The target is a DUF3168 domain-containing protein, possibly just one domain of it. The site is a face of beta strands and their neighbouring loops, and the binder is a nanobody, numbered sequentially rather than by an antibody scheme.

Target sequence: MLTELLELVADTAEKNCSLGTEISLEELPADGGIYAELGEGFTESVSYNKQEVKTIPVLFLCRHADQKRCLEQLCEIAGYLQGLKKYPQGKTFSWLDTTVAKEPSKIGRDEDGVYHYSCILNCKIYC

Starting nanobody: DVQLQASGGGSVQAGGSLRLSCVASQNILNFPLMGWYRQVPGSQRERVALITGDFAEYAGSVEGRFTISRDNAKNSIYLQMNNLKPEDSAVYYCRALSRRSYWGQGTQVTVSS

The two are predicted to dock like this:
Amino acid sequence: MLTELLELVADTAEKNCSLGTEISLEELPADGGIYAELGEGFTESVSYNKQEVKTIPVLFLCRHADQKRCLEQLCEIAGYLQGLKKYPQGKTFSWLDTTVAKEPSKIGRDEDGVYHYSCILNCKIYC
Amino acid sequence: DVQLQASGGGSVQAGGSLRLSCVASQNILNFPLMGWYRQVPGSQRERVALITGDFAEYAGSVEGRFTISRDNAKNSIYLQMNNLKPEDSAVYYCRALSRRSYWGQGTQVTVSS
Repeated sequence: MLTELLELVADTAEKNCSLGTEISLEELPADGGIYAELGEGFTESVSYNKQEVKTIPVLFLCRHADQKRCLEQLCEIAGYLQGLKKYPQGKTFSWLDTTVAKEPSKIGRDEDGVYHYSCILNCKIYC
Repeated sequence: DVQLQASGGGSVQAGGSLRLSCVASQNILNFPLMGWYRQVPGSQRERVALITGDFAEYAGSVEGRFTISRDNAKNSIYLQMNNLKPEDSAVYYCRALSRRSYWGQGTQVTVSS
């Protein structure tokens, strides 16, 4: 379920946003790129048949020498996923909604002069 | 070649407080994400808190009781743990992400009834 969610969210962003790169799920790319991982989720409700509504945060990190590129990419991801009226569905869950928990914003510049930006999206799922 | 040294664990009674520290061997400006995780023997490691820039996120089970913070001058992050419960007993690990994740060796927290 959670692995499928992360992959579906990343694939959806890759297919529908003009990122110019794949979203990495294993490492933060060395020379410009986008990385995603899940945060700690929580259960909002449990039905009589033990199905659940959960909120699962997805963190996106962007690393790039050009901070405008970081901001543009994360804003496109957040805007697209938040704005969907119908979400792609997983095999093990229904993707119901996406809200922005942390707006795309600058984290800082590392010692090599490379910029980092992040955002956090809350994915609401029924499983 | 990143080294993370976690410390500050110990034994306390339920309702008590502890403050964990994690010191990095390099400037923590190089880590866009840092966090605290915990593990009970026989279970998977669980995320407790993360910090990215000025934003902090917590597991639901610790929200309102734990606070993650960062001190760039000391190359450290901290986890202030208040109102501790026996369920919080675990080995706590700090994590730093740059191009890959680096992990500390862990510090034991034991909360007795």

Every structure and binding effect here is a model's informed guess, not a measurement. Each design is made from, and compared with, the best so far, called the incumbent.

## Position 98

What does S98->T do in the binder's CDR3, where serine only grazes target L28? Predicted affinity decreases. Threonine grazes L28 too, while binder N30 stops packing on target E111. The added methyl group may disturb the loops without gaining a contact.

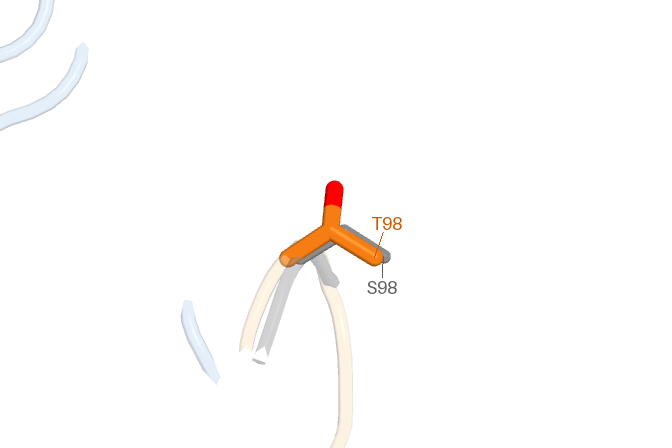
S98->T, with no target residue near enough to draw; close-ups show old side chains gray, new ones orange and target residues blue. Here and below, any dashes link polar atoms that lie close in one sampled model; the text follows the consensus of the predictions, so the two can differ.

## Positions 30 and 97

Binder N30 in CDR1 hydrogen-bonds to target E111, and binder L97 in CDR3 packs on target Y35. How do N30->Q and L97->Q fare together? The design comes out far behind in the prediction, with no reliable binding mode. A longer amide may miss E111, or a polar group may suit Y35 poorly.

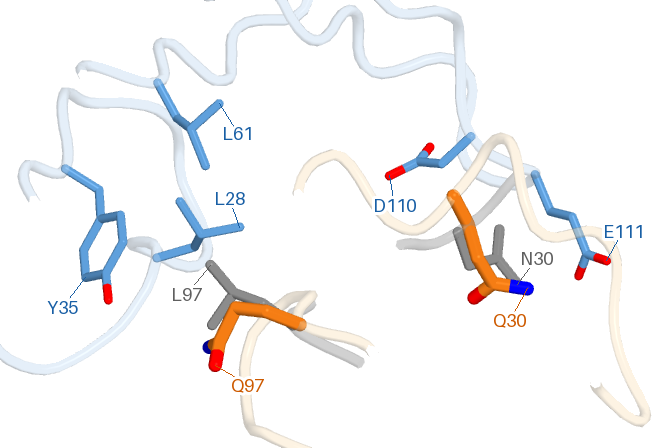
L97->Q and N30->Q, with target L28, Y35, L61, D110 and E111.

## Position 32

Binder P32 in CDR1 rests on target L28, L61 and H116. What happens with P32->D? Predicted binding is much weaker, and the model cannot place the nanobody with confidence. Burying a charge against leucines is probably costly.

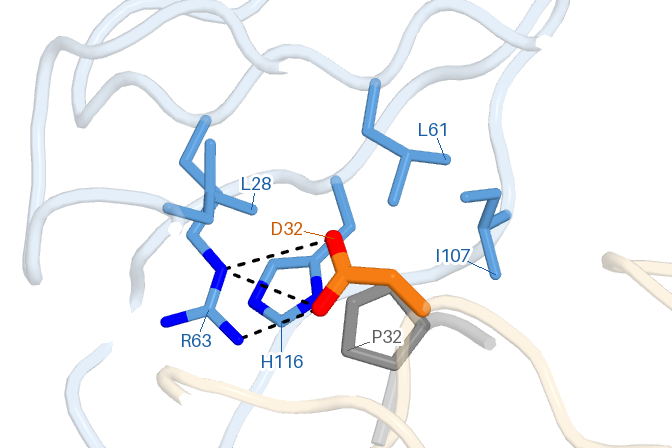
P32->D, with target L28, L61, R63 and H116.

## Position 99

What follows from R99->L in CDR3, where arginine packs on target A30 and makes a backbone-to-backbone hydrogen bond with target L28? Predicted affinity decreases sharply, and no dependable complex emerges. Leucine could make the same backbone bond, so the contacts do not fully explain this.

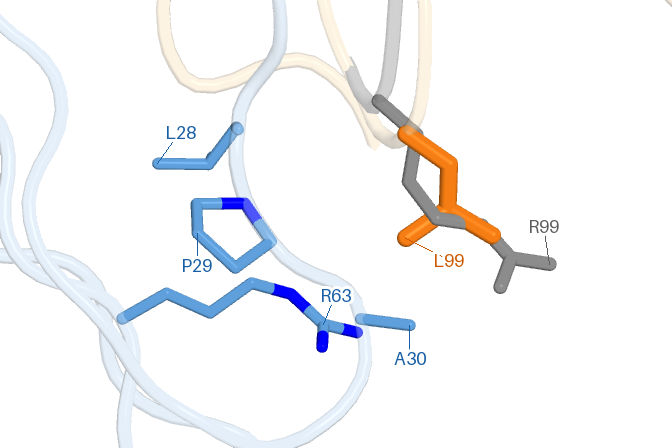
R99->L, with target L28, P29, A30 and R63.

## Positions 30 and 57

Binder N30 hydrogen-bonds to target E111, while binder E57 in CDR2 lies against target P57. How does the site respond to N30->R with E57->W? The pair falls far behind in the prediction, leaving the placement uncertain. Arginine could in principle pair with E111, but either larger side chain may be too bulky.

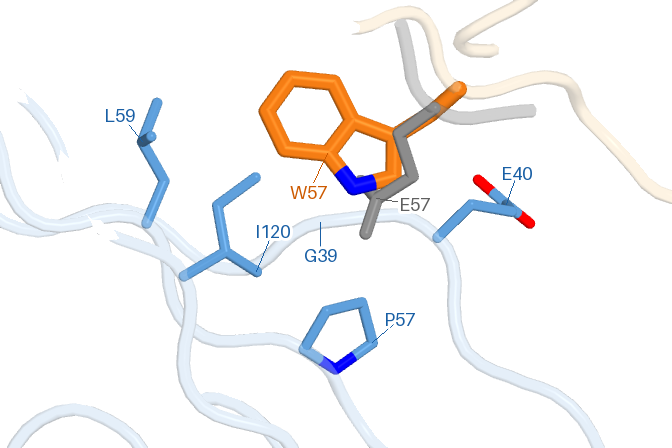
E57->W, with target G39, E40, P57 and L59.

## Positions 57 and 99

What if the charges stay the same, with E57->D and R99->K, at binder residues that touch target P57 and target L28 and A30, respectively? Predicted binding is weaker. D57 packs on target G39 and E40 and hydrogen-bonds to the E40 backbone, but K99 only brushes target E27 and L28. The lost backbone bond to L28 may be the cost, though the mutations are not separated.

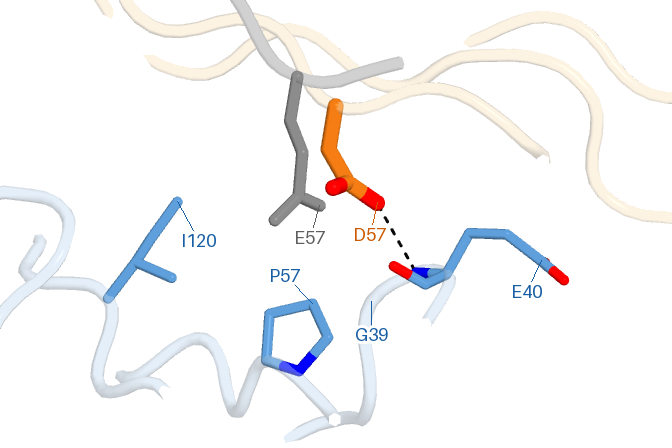
E57->D, with target G39, E40 and P57.

## Position 29

Binder L29 in CDR1 has only glancing contact with target R109 and D110. What does L29->S do? The design comes out behind in the prediction. Serine skims target D110 and H116, and binder T52 stops packing on target L59. Perhaps leucine helps to shape CDR1.

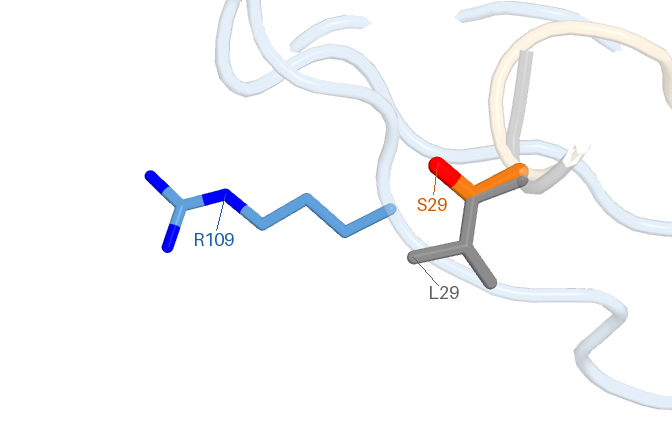
L29->S, with target R109.

## Positions 95 and 97

In the binder's CDR3, R95 forms a salt bridge with target E37 and L97 packs on target Y35. What comes of R95->K with L97->W? Predicted affinity decreases steeply, with no trustworthy pose. Lysine may bridge less well than arginine's broad guanidinium group, or tryptophan may crowd Y35.

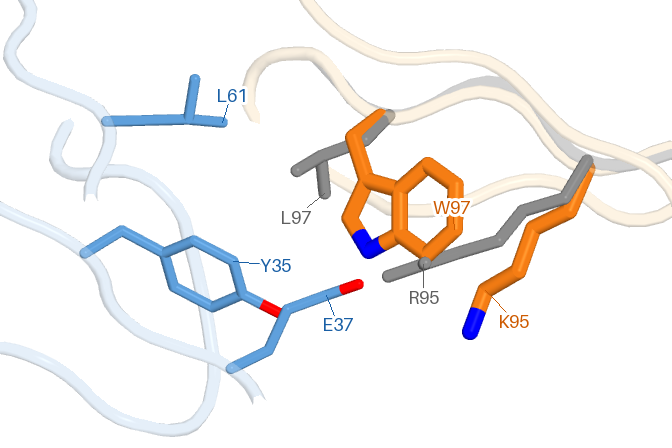
L97->W and R95->K laid onto the earlier design's pose, with target Y35, E37 and L61.

## Position 55

Binder F55 in CDR2 packs on target A101, K102 and I120. What does adding a hydroxyl through F55->Y do? Predicted affinity increases, and this design becomes the incumbent. The ring keeps the same partners, so the contacts do not explain the gain. A polar tip may suit the edge of this patch.

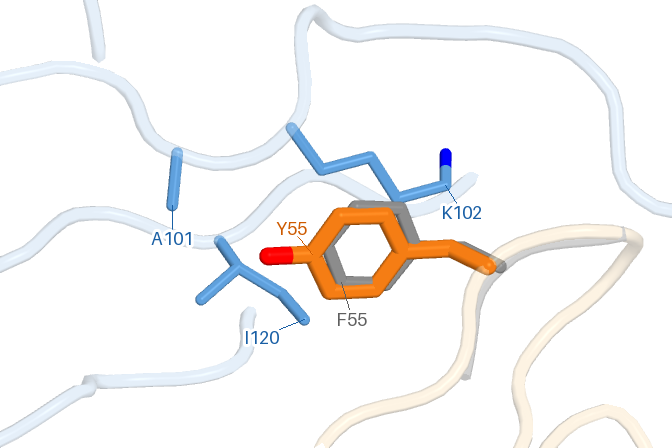
F55->Y, with target A101, K102 and I120.

## Positions 32 and 101

Binder P32 sits on target L28, L61 and H116, while binder S101 in CDR3 has no lasting target contact. How do P32->M and S101->T fare? They come out ahead in the prediction, and both are carried forward.

M32 packs on target L61, R63 and H116. Binder L33 and L50 gain packing on target L61 and L59, respectively, while binder T52 loses its contacts, including a hydrogen bond to target S118. Methionine may fill this surface better, but T101, though still out of contact, could also contribute.

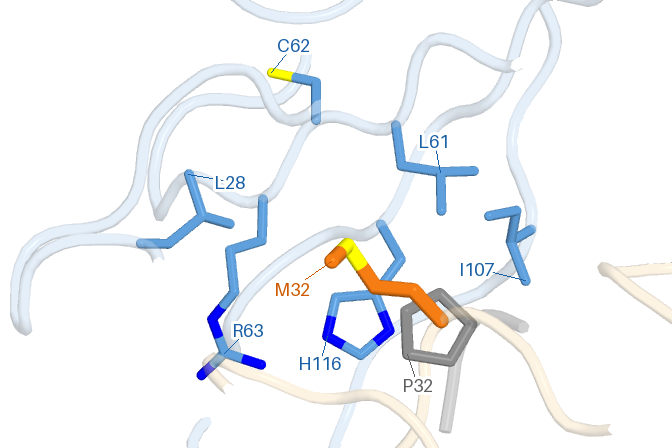
P32->M, with target L28, L61, R63 and H116.

## Position 53

What happens with G53->K in CDR2, where glycine lightly touches target I107? Predicted binding is far weaker. Lysine packs on I107, but the nanobody shifts, and binder N27 and N30 lose contacts with the target's D110 and E111 loop. There seems to be little room for a long side chain in the original pose.

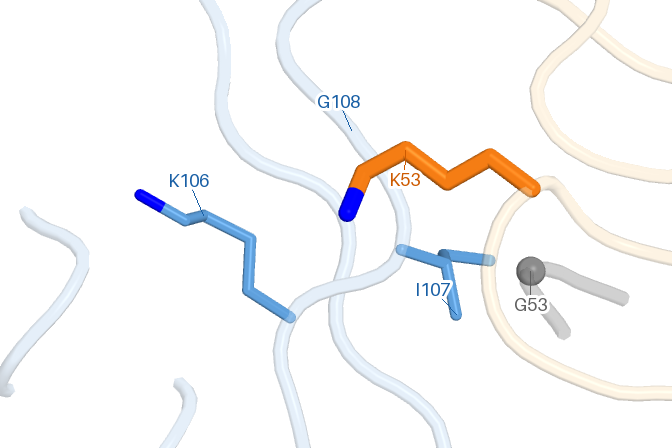
G53->K, with target K106, I107 and G108.

## Position 32 again

Binder M32 lies across target L61, R63 and H116. What does M32->T do? Predicted affinity decreases greatly, and the model settles on no convincing arrangement. Short, branched and partly polar, threonine probably covers this patch poorly.

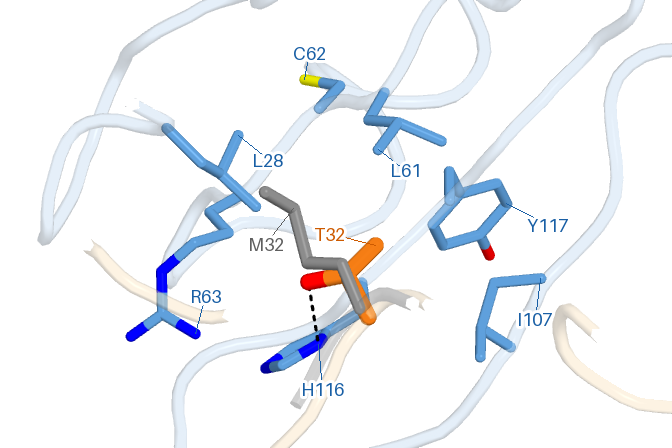
M32->T, with target L61, R63, I107 and H116.

## Position 57

In the incumbent, binder E57 packs on target G39 and E40 and hydrogen-bonds to the E40 backbone. What is the effect of E57->N? Predicted binding is stronger, and N57 joins the incumbent. Asparagine keeps those contacts, although binder Y55 and R99 stop packing on target K102 and R63, respectively. Removing a negative charge beside E40 plausibly relieves repulsion.

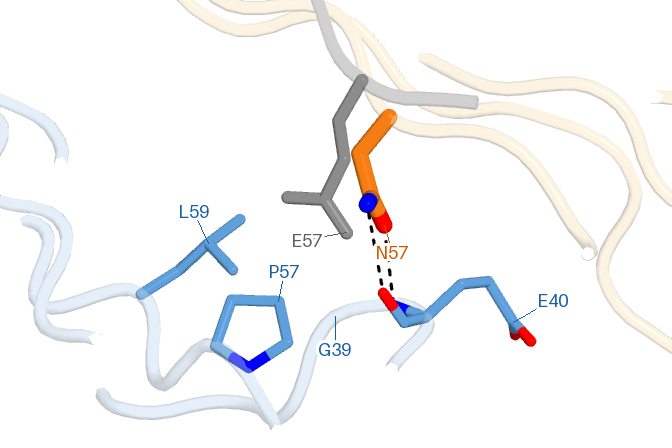
E57->N, with target G39, E40, P57 and L59.

## Positions 32 and 55

Binder M32 covers target L61, R63 and H116, and binder Y55 touches target I120. What if M32->P and Y55->F restore the starting residues? The design lands far behind in the prediction. F55 regains target K102, but P32 misses R63, and binder L33 and L50 lose their packing on L61 and L59, respectively. This fits the earlier gains without showing which reversal costs more.

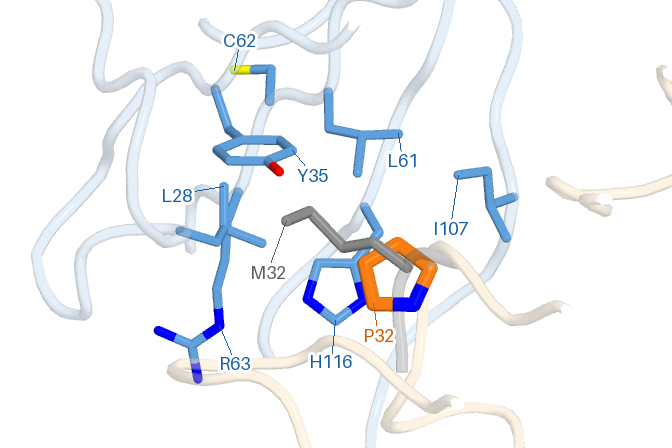
M32->P, with target L28, L61, R63 and H116.

## Position 33

How does L33->P fare in CDR1, where leucine packs on target L61? Predicted affinity decreases heavily, with no well-defined complex. Proline shortens the nonpolar side chain and removes a backbone NH, so it may spoil both the packing and the local fold.

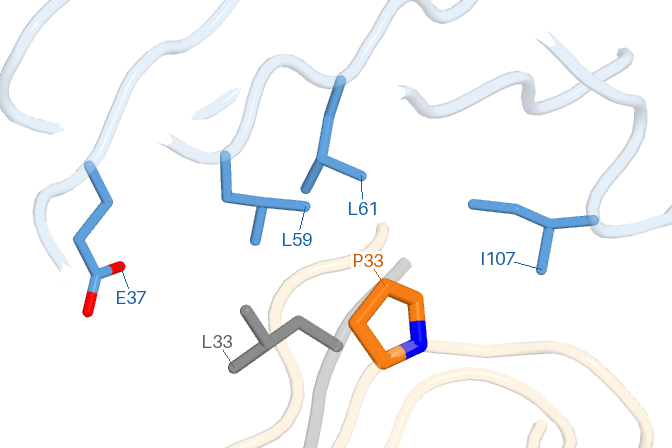
L33->P, with target E37, L59, L61 and I107.

## Position 98 again

Binder S98 now just brushes target R63. What does S98->N change? Predicted binding is about the same, so the incumbent stays. Asparagine brushes R63 as well, and binder L29 loses a backbone hydrogen bond to target H116. A small, unbranched-at-the-base polar residue seems acceptable here, unlike the earlier threonine.

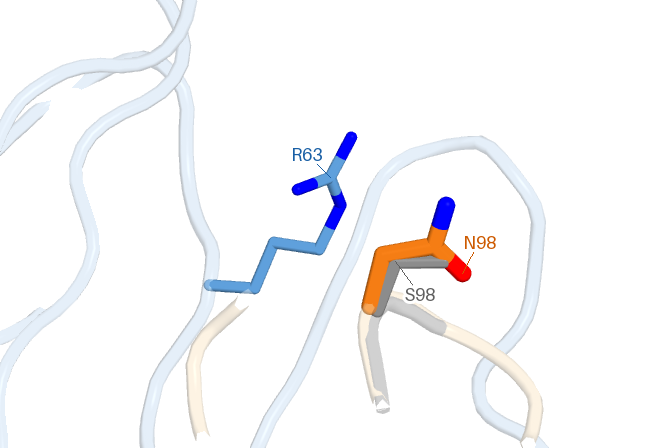
S98->N, with target R63.

## Positions 27 and 95

Binder N27 in CDR1 packs on target E111, and binder R95 pairs with target E37. What do N27->L and R95->I do together? They come out far behind in the prediction. The nanobody moves, L27 has no stable contact, and I95 only grazes target I107. Losing the salt bridge is a likely cause, but L27 may share the blame.

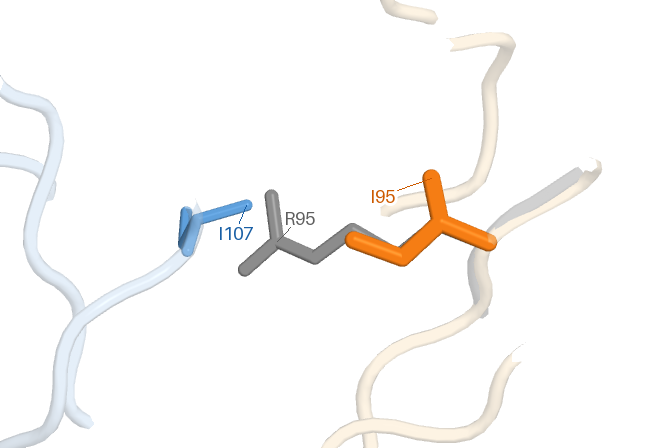
R95->I, with the old binder laid onto the new pose and target I107 drawn.

## Another side chain at 32

What about M32->L, where methionine packs on target L61, R63 and H116? The two come out roughly level in the prediction, and M32 stays. Leucine keeps the same partners, though binder R99 stops packing on target L28. Set beside aspartate, threonine and proline, this suggests that a fairly large nonpolar side chain matters more than the sulfur.

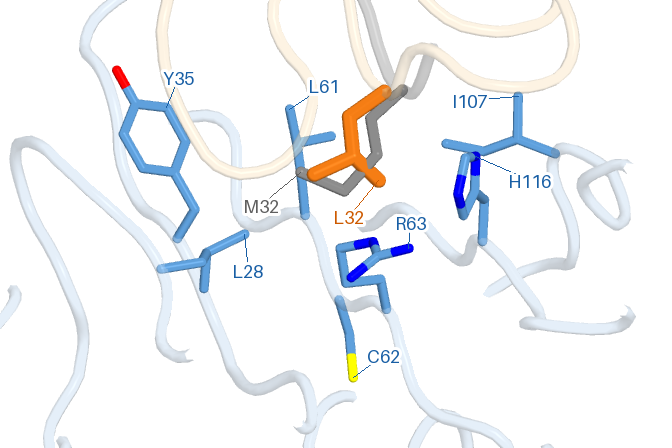
M32->L, with target L61, R63 and H116.

## Position 57 again

Binder N57 packs on target G39 and E40 and hydrogen-bonds to the E40 backbone. What does a positive charge, N57->K, do here? Predicted affinity decreases. Lysine packs on target F42 instead, and the binder's framework residue R47 loses its salt bridge with E40. Keeping the backbone hydrogen bond seems to matter more than offering an opposite charge.

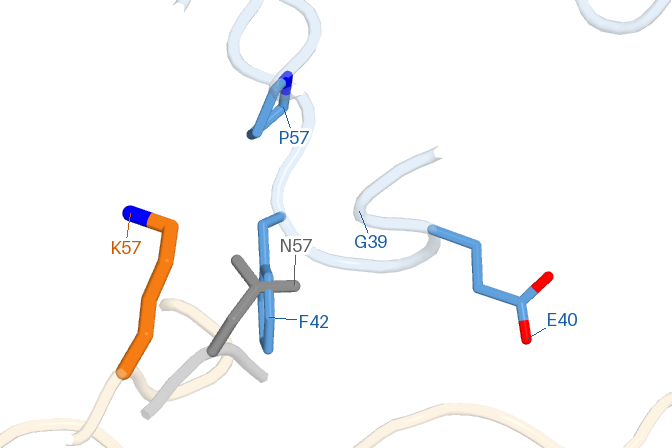
N57->K, with target G39, E40, F42 and P57.

## What the predictions favor

The best design carries P32->M, F55->Y, E57->N and S101->T. It comes out far ahead of the start in the prediction, with a confidently modelled interface.

Final nanobody: DVQLQASGGGSVQAGGSLRLSCVASQNILNFMLMGWYRQVPGSQRERVALITGDYANYAGSVEGRFTISRDNAKNSIYLQMNNLKPEDSAVYYCRALSRRTYWGQGTQVTVSS

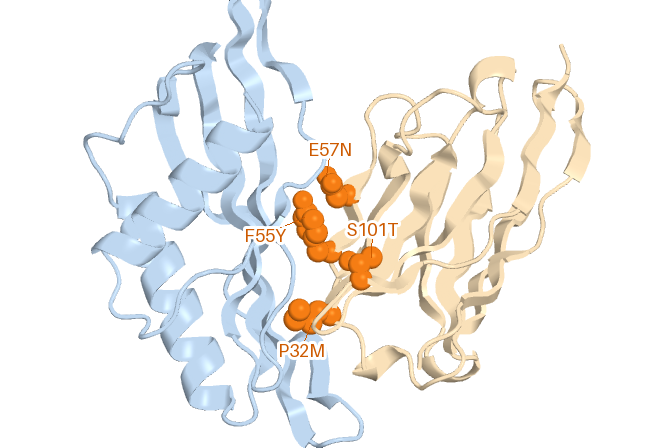
The final complex, with the target pale blue, the binder pale orange and side chains that differ from the start as orange spheres.

Across the target's strands, the predictions favor nonpolar cover: methionine or leucine at binder position 32 against L61, R63 and H116, and tyrosine at 55 against I120. Binder L33, L50 and L97 complete this surface on target L61, L59 and Y35.

On the acidic side, they favor neutral asparagine at binder position 57, bonded to the target E40 backbone. The best design also keeps binder R47 paired with target E37 and E40, and binder R95 with E37. At the target's loops, binder N30 holds E111 and binder R99 holds the L28 backbone. Of these, R47 and L50 are never mutated, and N30, R95 and L97 change only in pairs, so their individual importance is inferred.

The predictions argue against aspartate or threonine at binder position 32, proline at 33, lysine at 53 or 57, and leucine at 99. Even lightly touching positions call for care, since serine at 29 and threonine at 98 both weaken predicted binding.